The starting design is an antibody Fv set against the Toprim domain of recombination protein RecR from Pelodictyon phaeoclathratiforme. All structures and binding outcomes here are computed predictions, not measurements.

Target: SVICVVESPVDMLAFEKTGHYKGLYHVLHGVISPLDGIGPDDIKVRELLLRFTMPQSPAVREVVLALNPTIEGETTALYLSKLLKPLGIHVTKIARGIP

Starting design: VH: QVQLQQSGPRLVRPSQTLSLTCAISGDSITSGNPEISWIRQSPSRGLEWLGRTLVWSVPLNDYAVSVKSRITVNPDTSRNQFTLQLNSVTPEDTALYYCARTTRIKSGGGRRREYYWGQGTLVTVSS VL: QSALTQPASVSGSPGQSITISCTGTSSDVGYKNRVNWYQQHPDKAPKVLLYEVSKRPSGVSSRFSGSKSGNTASLTISGLQAEDQADYHCSSYTDGGDLVFGGGTKLTVL

Structure prediction before any mutation:
């Protein structure tokens, strides 16, 4: 199965409006912002990681990163890619600016 | 007490790689959402930021545009230290190099950043 | 040429207050609240006095305060003491994430 990662519930609704995605969502409730002192522990990154590493979790083999095209969104996407790919998870980023 | 102790060569020949190490004592390099950075100072340029590494489970690097093609800053969490490597140096890279660490701590009803700087290493780039 | 503009020198007498300015653009000093101030005594590493415009790290006296209006940040030192004689630098993060510095201000305590 596939998880679509978004920054906020509003972003989840915008992605849902495309009408072509029926998979799971993970809402980070924020973005990594080093300049503002916001790191991975300040948002729902650990909770995302647990969805892939828990023995009882559904098999998830792909993550779609649907983060906003901001410096913070790009930083978050880069961090998540580097965190998840070594676990054998296929990470895809959507094109910027697509609702 | 947190201390940063710098080491490395003080003379480097042009075109070679400058390599400096900064060892941290009194705290873990990973504590408190750390930012690890290098800053240099010269009479002609003043203070100049070279880059930072955000030391989380996966480190992220962010380098100054002026040196981005030549620089690497690496944490080594097992040795509680980090390093600067600056390739292809010229005499314009002669400067006093500082390593620095920024952490967050809880204090009373809020959070505060704490800053620690190494003692500085004067590096001369010359034939 | 420094990215941020500071006066080259300022002076004051013990007990007085002085203010040092740091002027940039809307892309650095004017962008969010990411200005830091540093004190540097001769032959010593810089010490962070303020971060995020006005916040003090542990161990920094409340005699040091900061503010910002538009593209100009200010460091104010009240109750000036002989030990405050030093160089003072400002920095700001840019909207692209780089850290840029002012040229420094030499403070003389008369």

Numbering is sequential along each chain. Binder residues are marked heavy or light; unmarked residues are the target's.

In CDR-H2, heavy Leu54 rests on Pro34, while heavy Trp56, heavy Val58 and heavy Leu60 gather around helical Tyr79. Light Tyr93 meets Leu35. Salt bridges join light Lys32 to Glu72, light Arg34 to Asp36, and heavy Arg104 to Asp42. Each mutant is compared with its parent, the best design so far.

## Mutant 1

Problem: Light Lys32 pairs with Glu72. True or false: light lysine 32 to asparagine would boost affinity.

Solution: False; predicted affinity falls sharply. No reliable pose emerges, probably because short, neutral asparagine cannot replace the salt bridge.

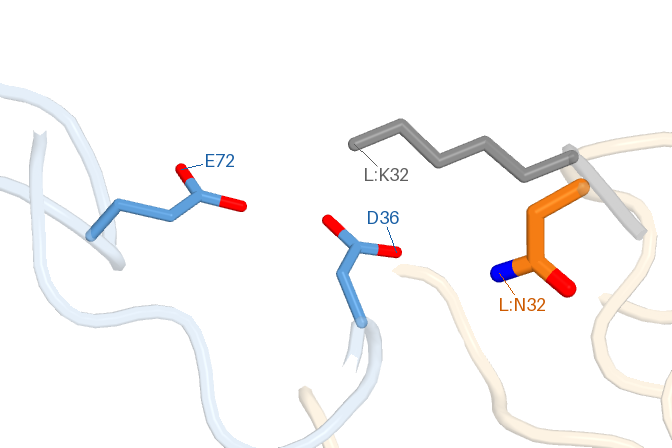
Light lysine 32 (gray) to asparagine (orange), overlaid on the parent's pose beside target Asp36 and Glu72 (blue). Throughout, dashed lines are the polar contacts of just the one model drawn; the text goes by what most predictions agree on, which may be fewer bonds.

## Mutant 2

Problem: Heavy Arg52 grazes Leu35; heavy Arg111 has no lasting contact. Do heavy arginine 52 to isoleucine and heavy arginine 111 to lysine improve complementarity?

Solution: No, predicted binding worsens greatly, and placement becomes uncertain. Such sparse original contacts do not explain the loss.

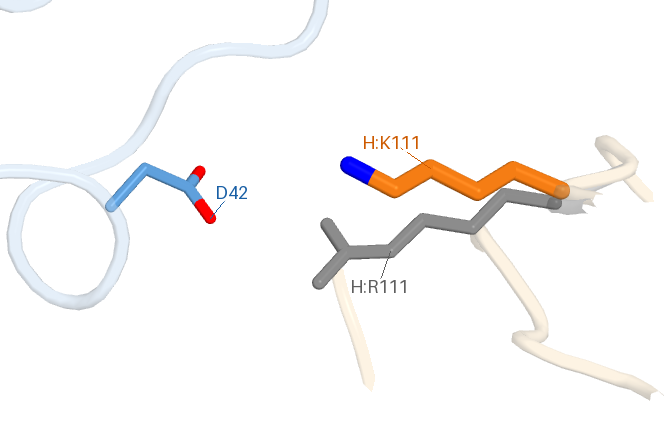
Heavy arginine 111 to lysine, overlaid on the parent's pose near Asp42.

## Mutant 3

Problem: Heavy Ser57 brushes Tyr79; light Tyr93 lies against Leu35. Is heavy serine 57 to isoleucine with light tyrosine 93 to lysine worse than the parent?

Solution: Yes, predicted binding is far worse, with no dependable pose. Charge beside nonpolar Leu35 may be costly, though isoleucine could also contribute.

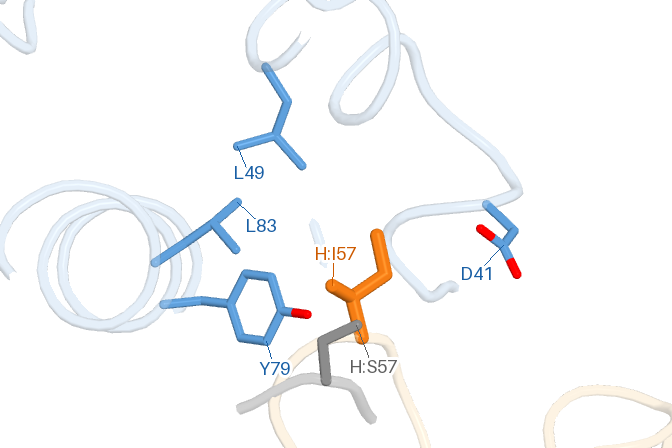
Heavy serine 57 to isoleucine, with Tyr79 and Leu83.

## Mutant 4

Problem: Heavy Arg113 skims Pro34 through Gly37; light Gly97 has no steady partner. If built, would heavy arginine 113 to phenylalanine with light glycine 97 to asparagine beat the parent?

Solution: Most likely, yes; predicted binding improves, and both mutations carry forward. Light Asn97 contacts Leu35 and Ile71, heavy Phe113 grazes Leu35, and heavy Arg111 gains a hydrogen bond to Asp36's backbone. Broader coverage plausibly helps, but neither mutation is isolated.

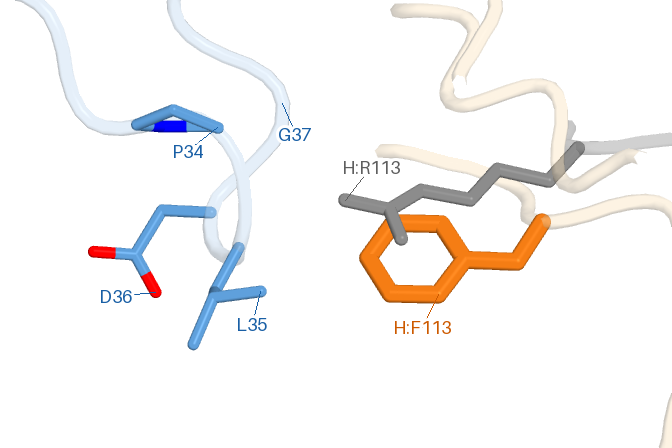
Heavy arginine 113 to phenylalanine, beside Pro34 through Gly37.

## Mutant 5

Problem: Heavy Leu60 nestles against Leu78, Tyr79 and Lys82; heavy Arg111 bonds to Asp36's backbone. Keep, cut or indifferent: heavy leucine 60 to tyrosine with heavy arginine 111 to serine?

Solution: Cut; predicted binding worsens. Heavy Tyr60 moves to Pro34 and Thr75, and heavy Ser111 loses contact. New hydrogen bonds from the CDR-H2 backbone to Tyr79 and Lys82 apparently cannot compensate.

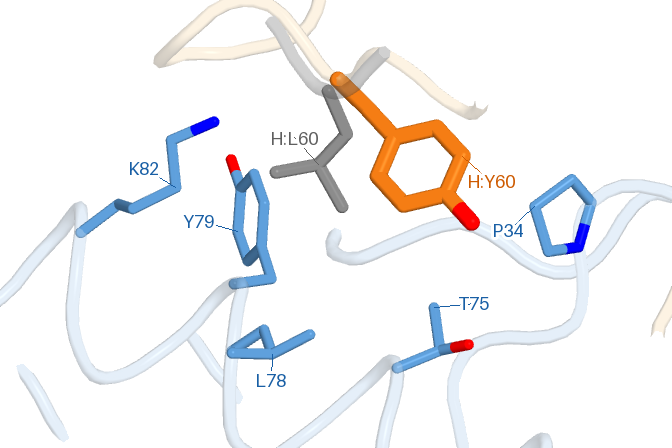
Heavy leucine 60 to tyrosine, with Pro34, Thr75 and Tyr79.

## Mutant 6

Problem: Heavy Leu54 touches Pro34; heavy Arg104 now rests on Leu35 and Gly37. Judge heavy leucine 54 to phenylalanine with heavy arginine 104 to threonine: does binding drop?

Solution: No, predicted binding climbs, making this the parent. Heavy Phe54 keeps Pro34, heavy Thr104 keeps Gly37, and heavy Asn33 gains a hydrogen bond to Gly37's backbone. Aromatic rings suit proline, and compact threonine may let the loop approach; either could help.

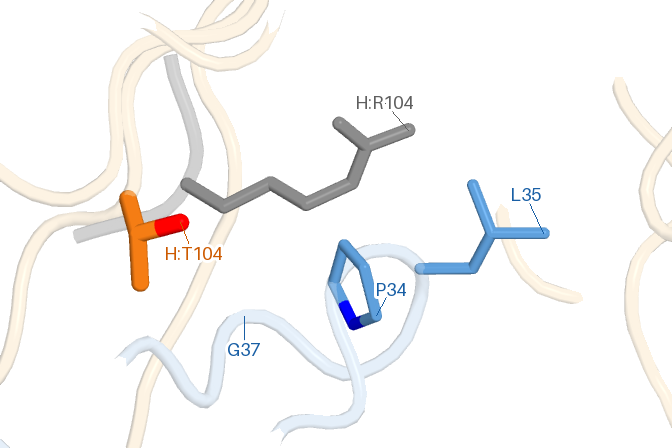
Heavy arginine 104 to threonine, with Pro34, Leu35 and Gly37.

## Mutant 7

Problem: Light Lys32 bridges to Glu72; light Tyr93 covers Leu35. True or false: light lysine 32 to glutamate with light tyrosine 93 to isoleucine would raise affinity.

Solution: False; computed affinity plunges. Both positions disengage and the pose shifts, rearranging hydrogen bonds. Repulsion from Glu72 is a likely contributor.

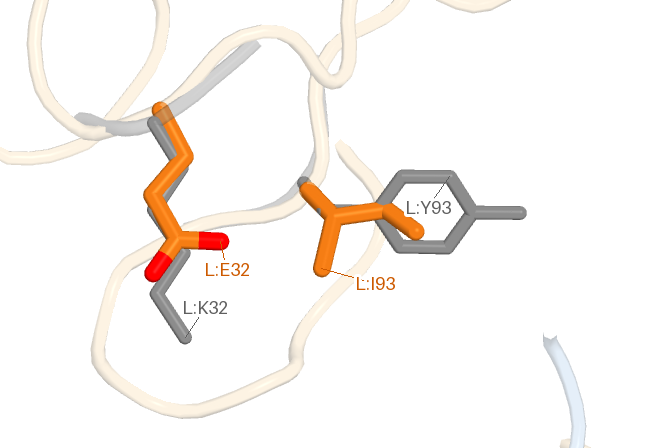
Light lysine 32 to glutamate and light tyrosine 93 to isoleucine, with the parent overlaid on the new pose.

## Mutant 8

Problem: Heavy Ser57 skims Tyr79; light Tyr93 meets Leu35. Do heavy serine 57 to glycine and light tyrosine 93 to histidine improve the fit?

Solution: No, predicted binding is about unchanged, so the parent stays. Both contacts persist, suggesting that another flat ring can cover Leu35.

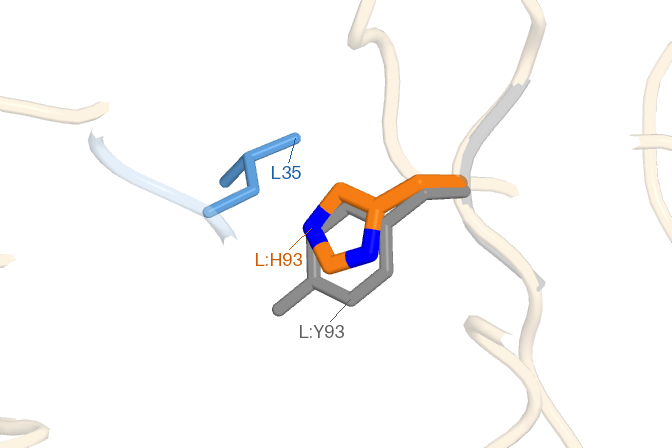
Light tyrosine 93 to histidine, beside Leu35.

## Mutant 9

Problem: Heavy Val58 sits among Tyr79, Lys82 and Leu83. Does heavy valine 58 to tyrosine make a worse binder?

Solution: Yes, it is predicted to be worse. The ring retains Lys82 and Leu83 but loses Tyr79, and heavy Asn33 loses a hydrogen bond to Asp42. Tyrosine seems too bulky here.

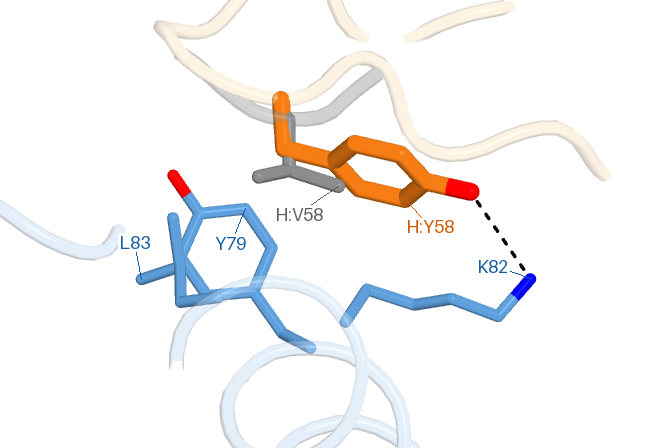
Heavy valine 58 to tyrosine, with Tyr79, Lys82 and Leu83.

## Mutant 10

Problem: Heavy Phe113 now lies over Asp36 and Gly37. If built, would heavy phenylalanine 113 to tyrosine outbind the parent?

Solution: Probably not; it is expected to fall short. Tyrosine hydrogen-bonds to Leu35's backbone, but contacts elsewhere with Gly37, Asp42 and Tyr79 disappear. Accommodating the hydroxyl may disturb the surrounding fit.

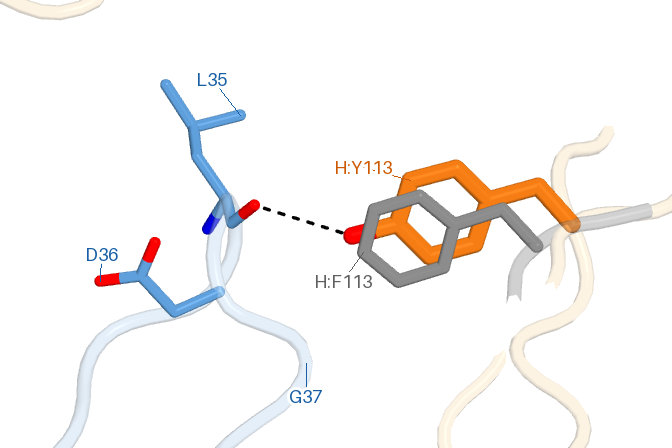
Heavy phenylalanine 113 to tyrosine, beside Leu35 through Gly37.

## Mutant 11

Problem: Heavy Leu60 contacts Leu78, Tyr79 and Lys82; light Glu52 sits near like-charged Asp36. Keep, cut or indifferent: heavy leucine 60 to aspartate with light glutamate 52 to serine?

Solution: Cut; modelled binding is far weaker. Heavy Asp60 merely brushes Thr75, and light Ser52 has no steady contact. Lost hydrophobic packing probably outweighs any relief from repulsion.

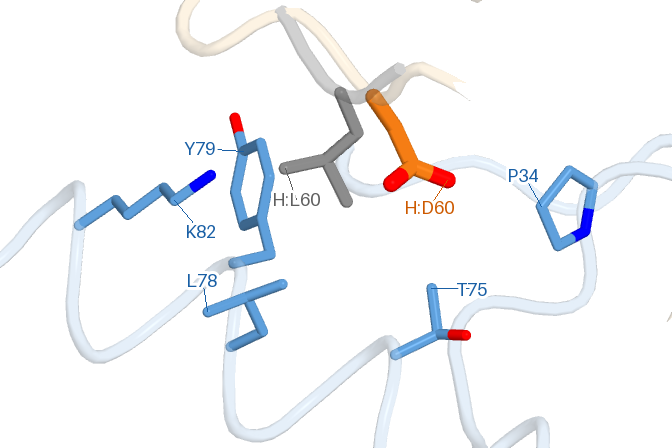
Heavy leucine 60 to aspartate, with Thr75, Leu78, Tyr79 and Lys82.

## Mutant 12

Problem: Heavy Val58 meets Tyr79, Lys82 and Leu83; light Arg34 touches Leu35 and pairs with Asp36. Judge heavy valine 58 to glutamate with light arginine 34 to glycine: does binding drop?

Solution: Yes, predicted binding drops steeply, leaving no trustworthy pose. Charge in a nonpolar contact, removal of a salt bridge, or both may be responsible.

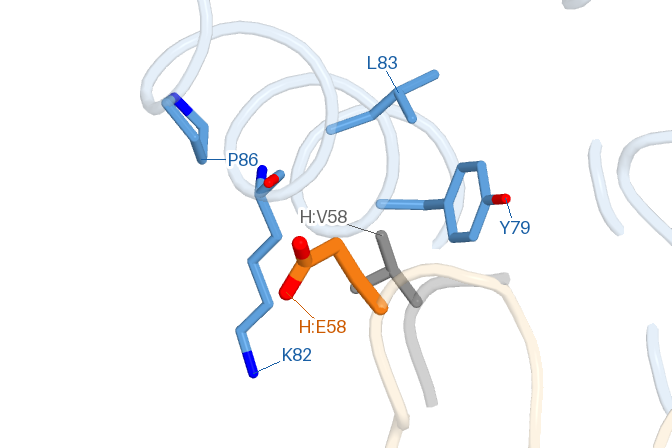
Heavy valine 58 to glutamate, overlaid on the parent's pose near Tyr79, Lys82 and Leu83.

## Mutant 13

Problem: Heavy Asn33 hydrogen-bonds to Asp42 and Gly37's backbone; light Arg34 engages Leu35 and Asp36. True or false: heavy asparagine 33 to valine with light arginine 34 to threonine would boost affinity.

Solution: False; expected affinity is much lower. Heavy Val33 disengages, and light Thr34 keeps only Leu35. Losing polar links on both chains is the likely cause.

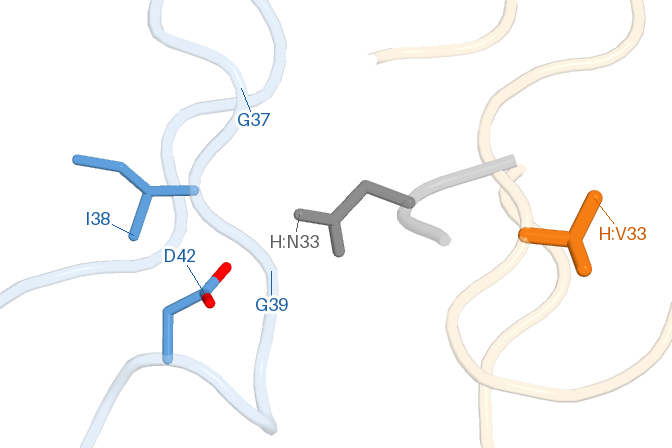
Heavy asparagine 33 to valine, with Gly37 and Asp42.

## Mutant 14

Problem: Heavy Lys106 pairs with Asp42 and hydrogen-bonds to Gly37's backbone. Does heavy lysine 106 to leucine improve complementarity?

Solution: No, computed binding worsens. Leucine finds no stable contact, presumably because both interactions depend on the charged amino group.

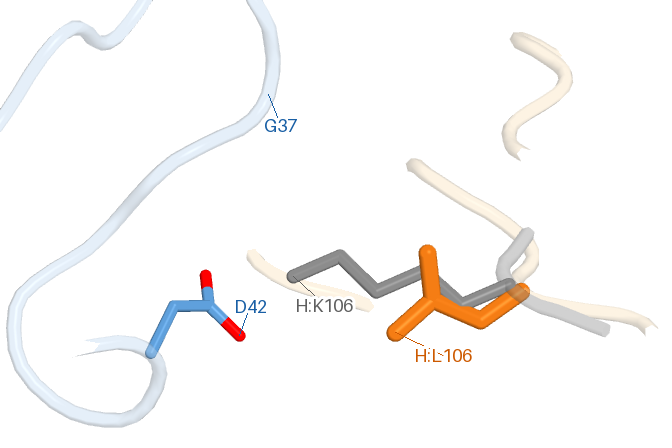
Heavy lysine 106 to leucine, with Gly37 and Asp42.

## Mutant 15

Problem: Heavy Phe113 covers Asp36 and Gly37. Is heavy phenylalanine 113 to leucine worse than the parent?

Solution: Yes, predicted binding is weaker. Leucine loses contact, and heavy Asn33 releases Asp42. Taken with the tyrosine result, this suggests that an unsubstituted ring fits best.

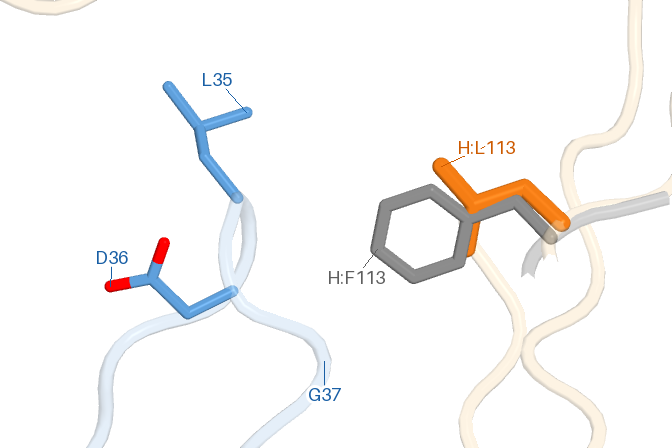
Heavy phenylalanine 113 to leucine, beside Leu35 through Gly37.

## Mutant 16

Problem: Heavy Trp56 spans Ile32, Pro34, Gly39, Pro40 and Tyr79. If built, would heavy tryptophan 56 to tyrosine beat the parent?

Solution: Most likely, yes; predicted binding improves, and this becomes the parent. Tyrosine gives up only Ile32, while heavy Phe54 gains Leu35 and heavy Leu60 loses Leu78. The smaller ring may let CDR-H2 settle better.

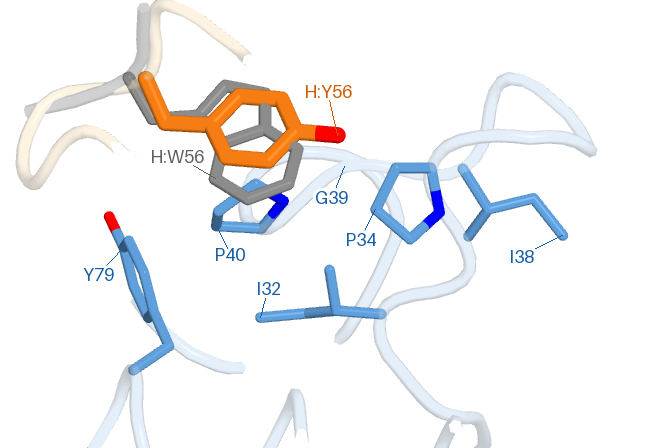
Heavy tryptophan 56 to tyrosine, with Ile32, Pro34, Pro40 and Tyr79.

## Mutant 17

Problem: Heavy Phe54 covers Pro34 and Leu35; light Arg34 holds Leu35 and Asp36. Keep, cut or indifferent: heavy phenylalanine 54 to leucine with light arginine 34 to glycine?

Solution: Cut; predicted binding is far worse. Heavy Leu54 keeps only Pro34, and light Gly34 scarcely reaches Leu35. The missing salt bridge probably matters, though light Arg34 is never mutated alone.

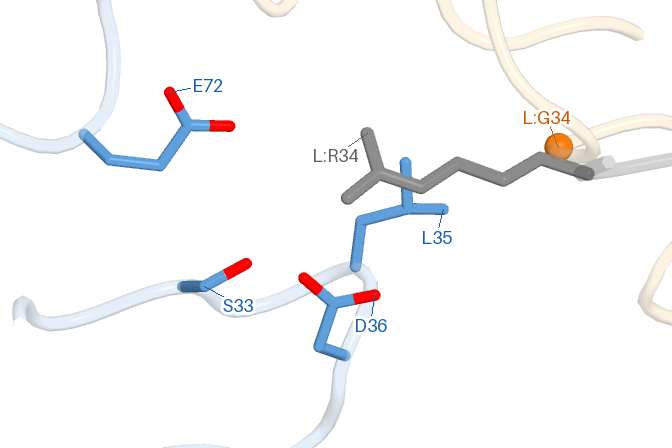
Light arginine 34 to glycine, with Leu35 and Asp36.

## The resulting design

Mutant 16 is the best overall, predicted to bind far better than the start, with a confidently modelled interface.

Final design: VH: QVQLQQSGPRLVRPSQTLSLTCAISGDSITSGNPEISWIRQSPSRGLEWLGRTFVYSVPLNDYAVSVKSRITVNPDTSRNQFTLQLNSVTPEDTALYYCARTTTIKSGGGRRFEYYWGQGTLVTVSS VL: QSALTQPASVSGSPGQSITISCTGTSSDVGYKNRVNWYQQHPDKAPKVLLYEVSKRPSGVSSRFSGSKSGNTASLTISGLQAEDQADYHCSSYTDGNDLVFGGGTKLTVL

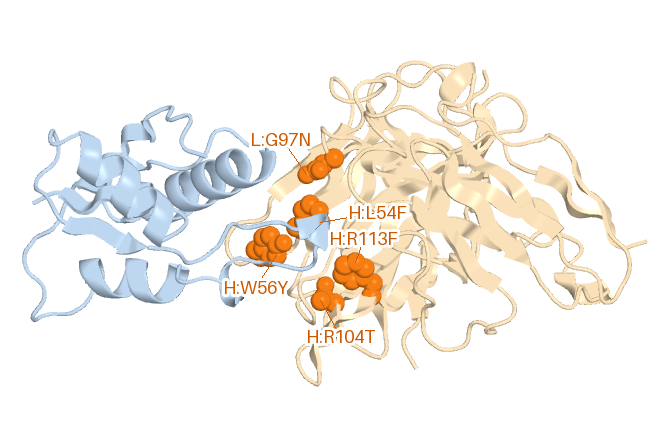
The final complex, with the target pale blue, the binder pale orange, and side chains that differ from the start as orange spheres.

The predictions favor positive side chains facing the target's acids: light Lys32 at Glu72, heavy Lys106 at Asp42 and, judging from paired mutations, light Arg34 at Asp36. They favor well-sized rings along Pro34 to Pro40, most clearly heavy Tyr56 and heavy Phe113, with tyrosine or histidine at light 93. Against the Tyr79 helix, they prefer aliphatic heavy Val58 and heavy Leu60. Packing by heavy Phe54, heavy Thr104 and light Asn97, and hydrogen bonds from heavy Asn33, accompany the better designs, though none is tested alone.

The predictions discourage removing those salt bridges, placing charge or extra bulk at heavy 58 and heavy 60, and trading heavy Phe113 for tyrosine or leucine.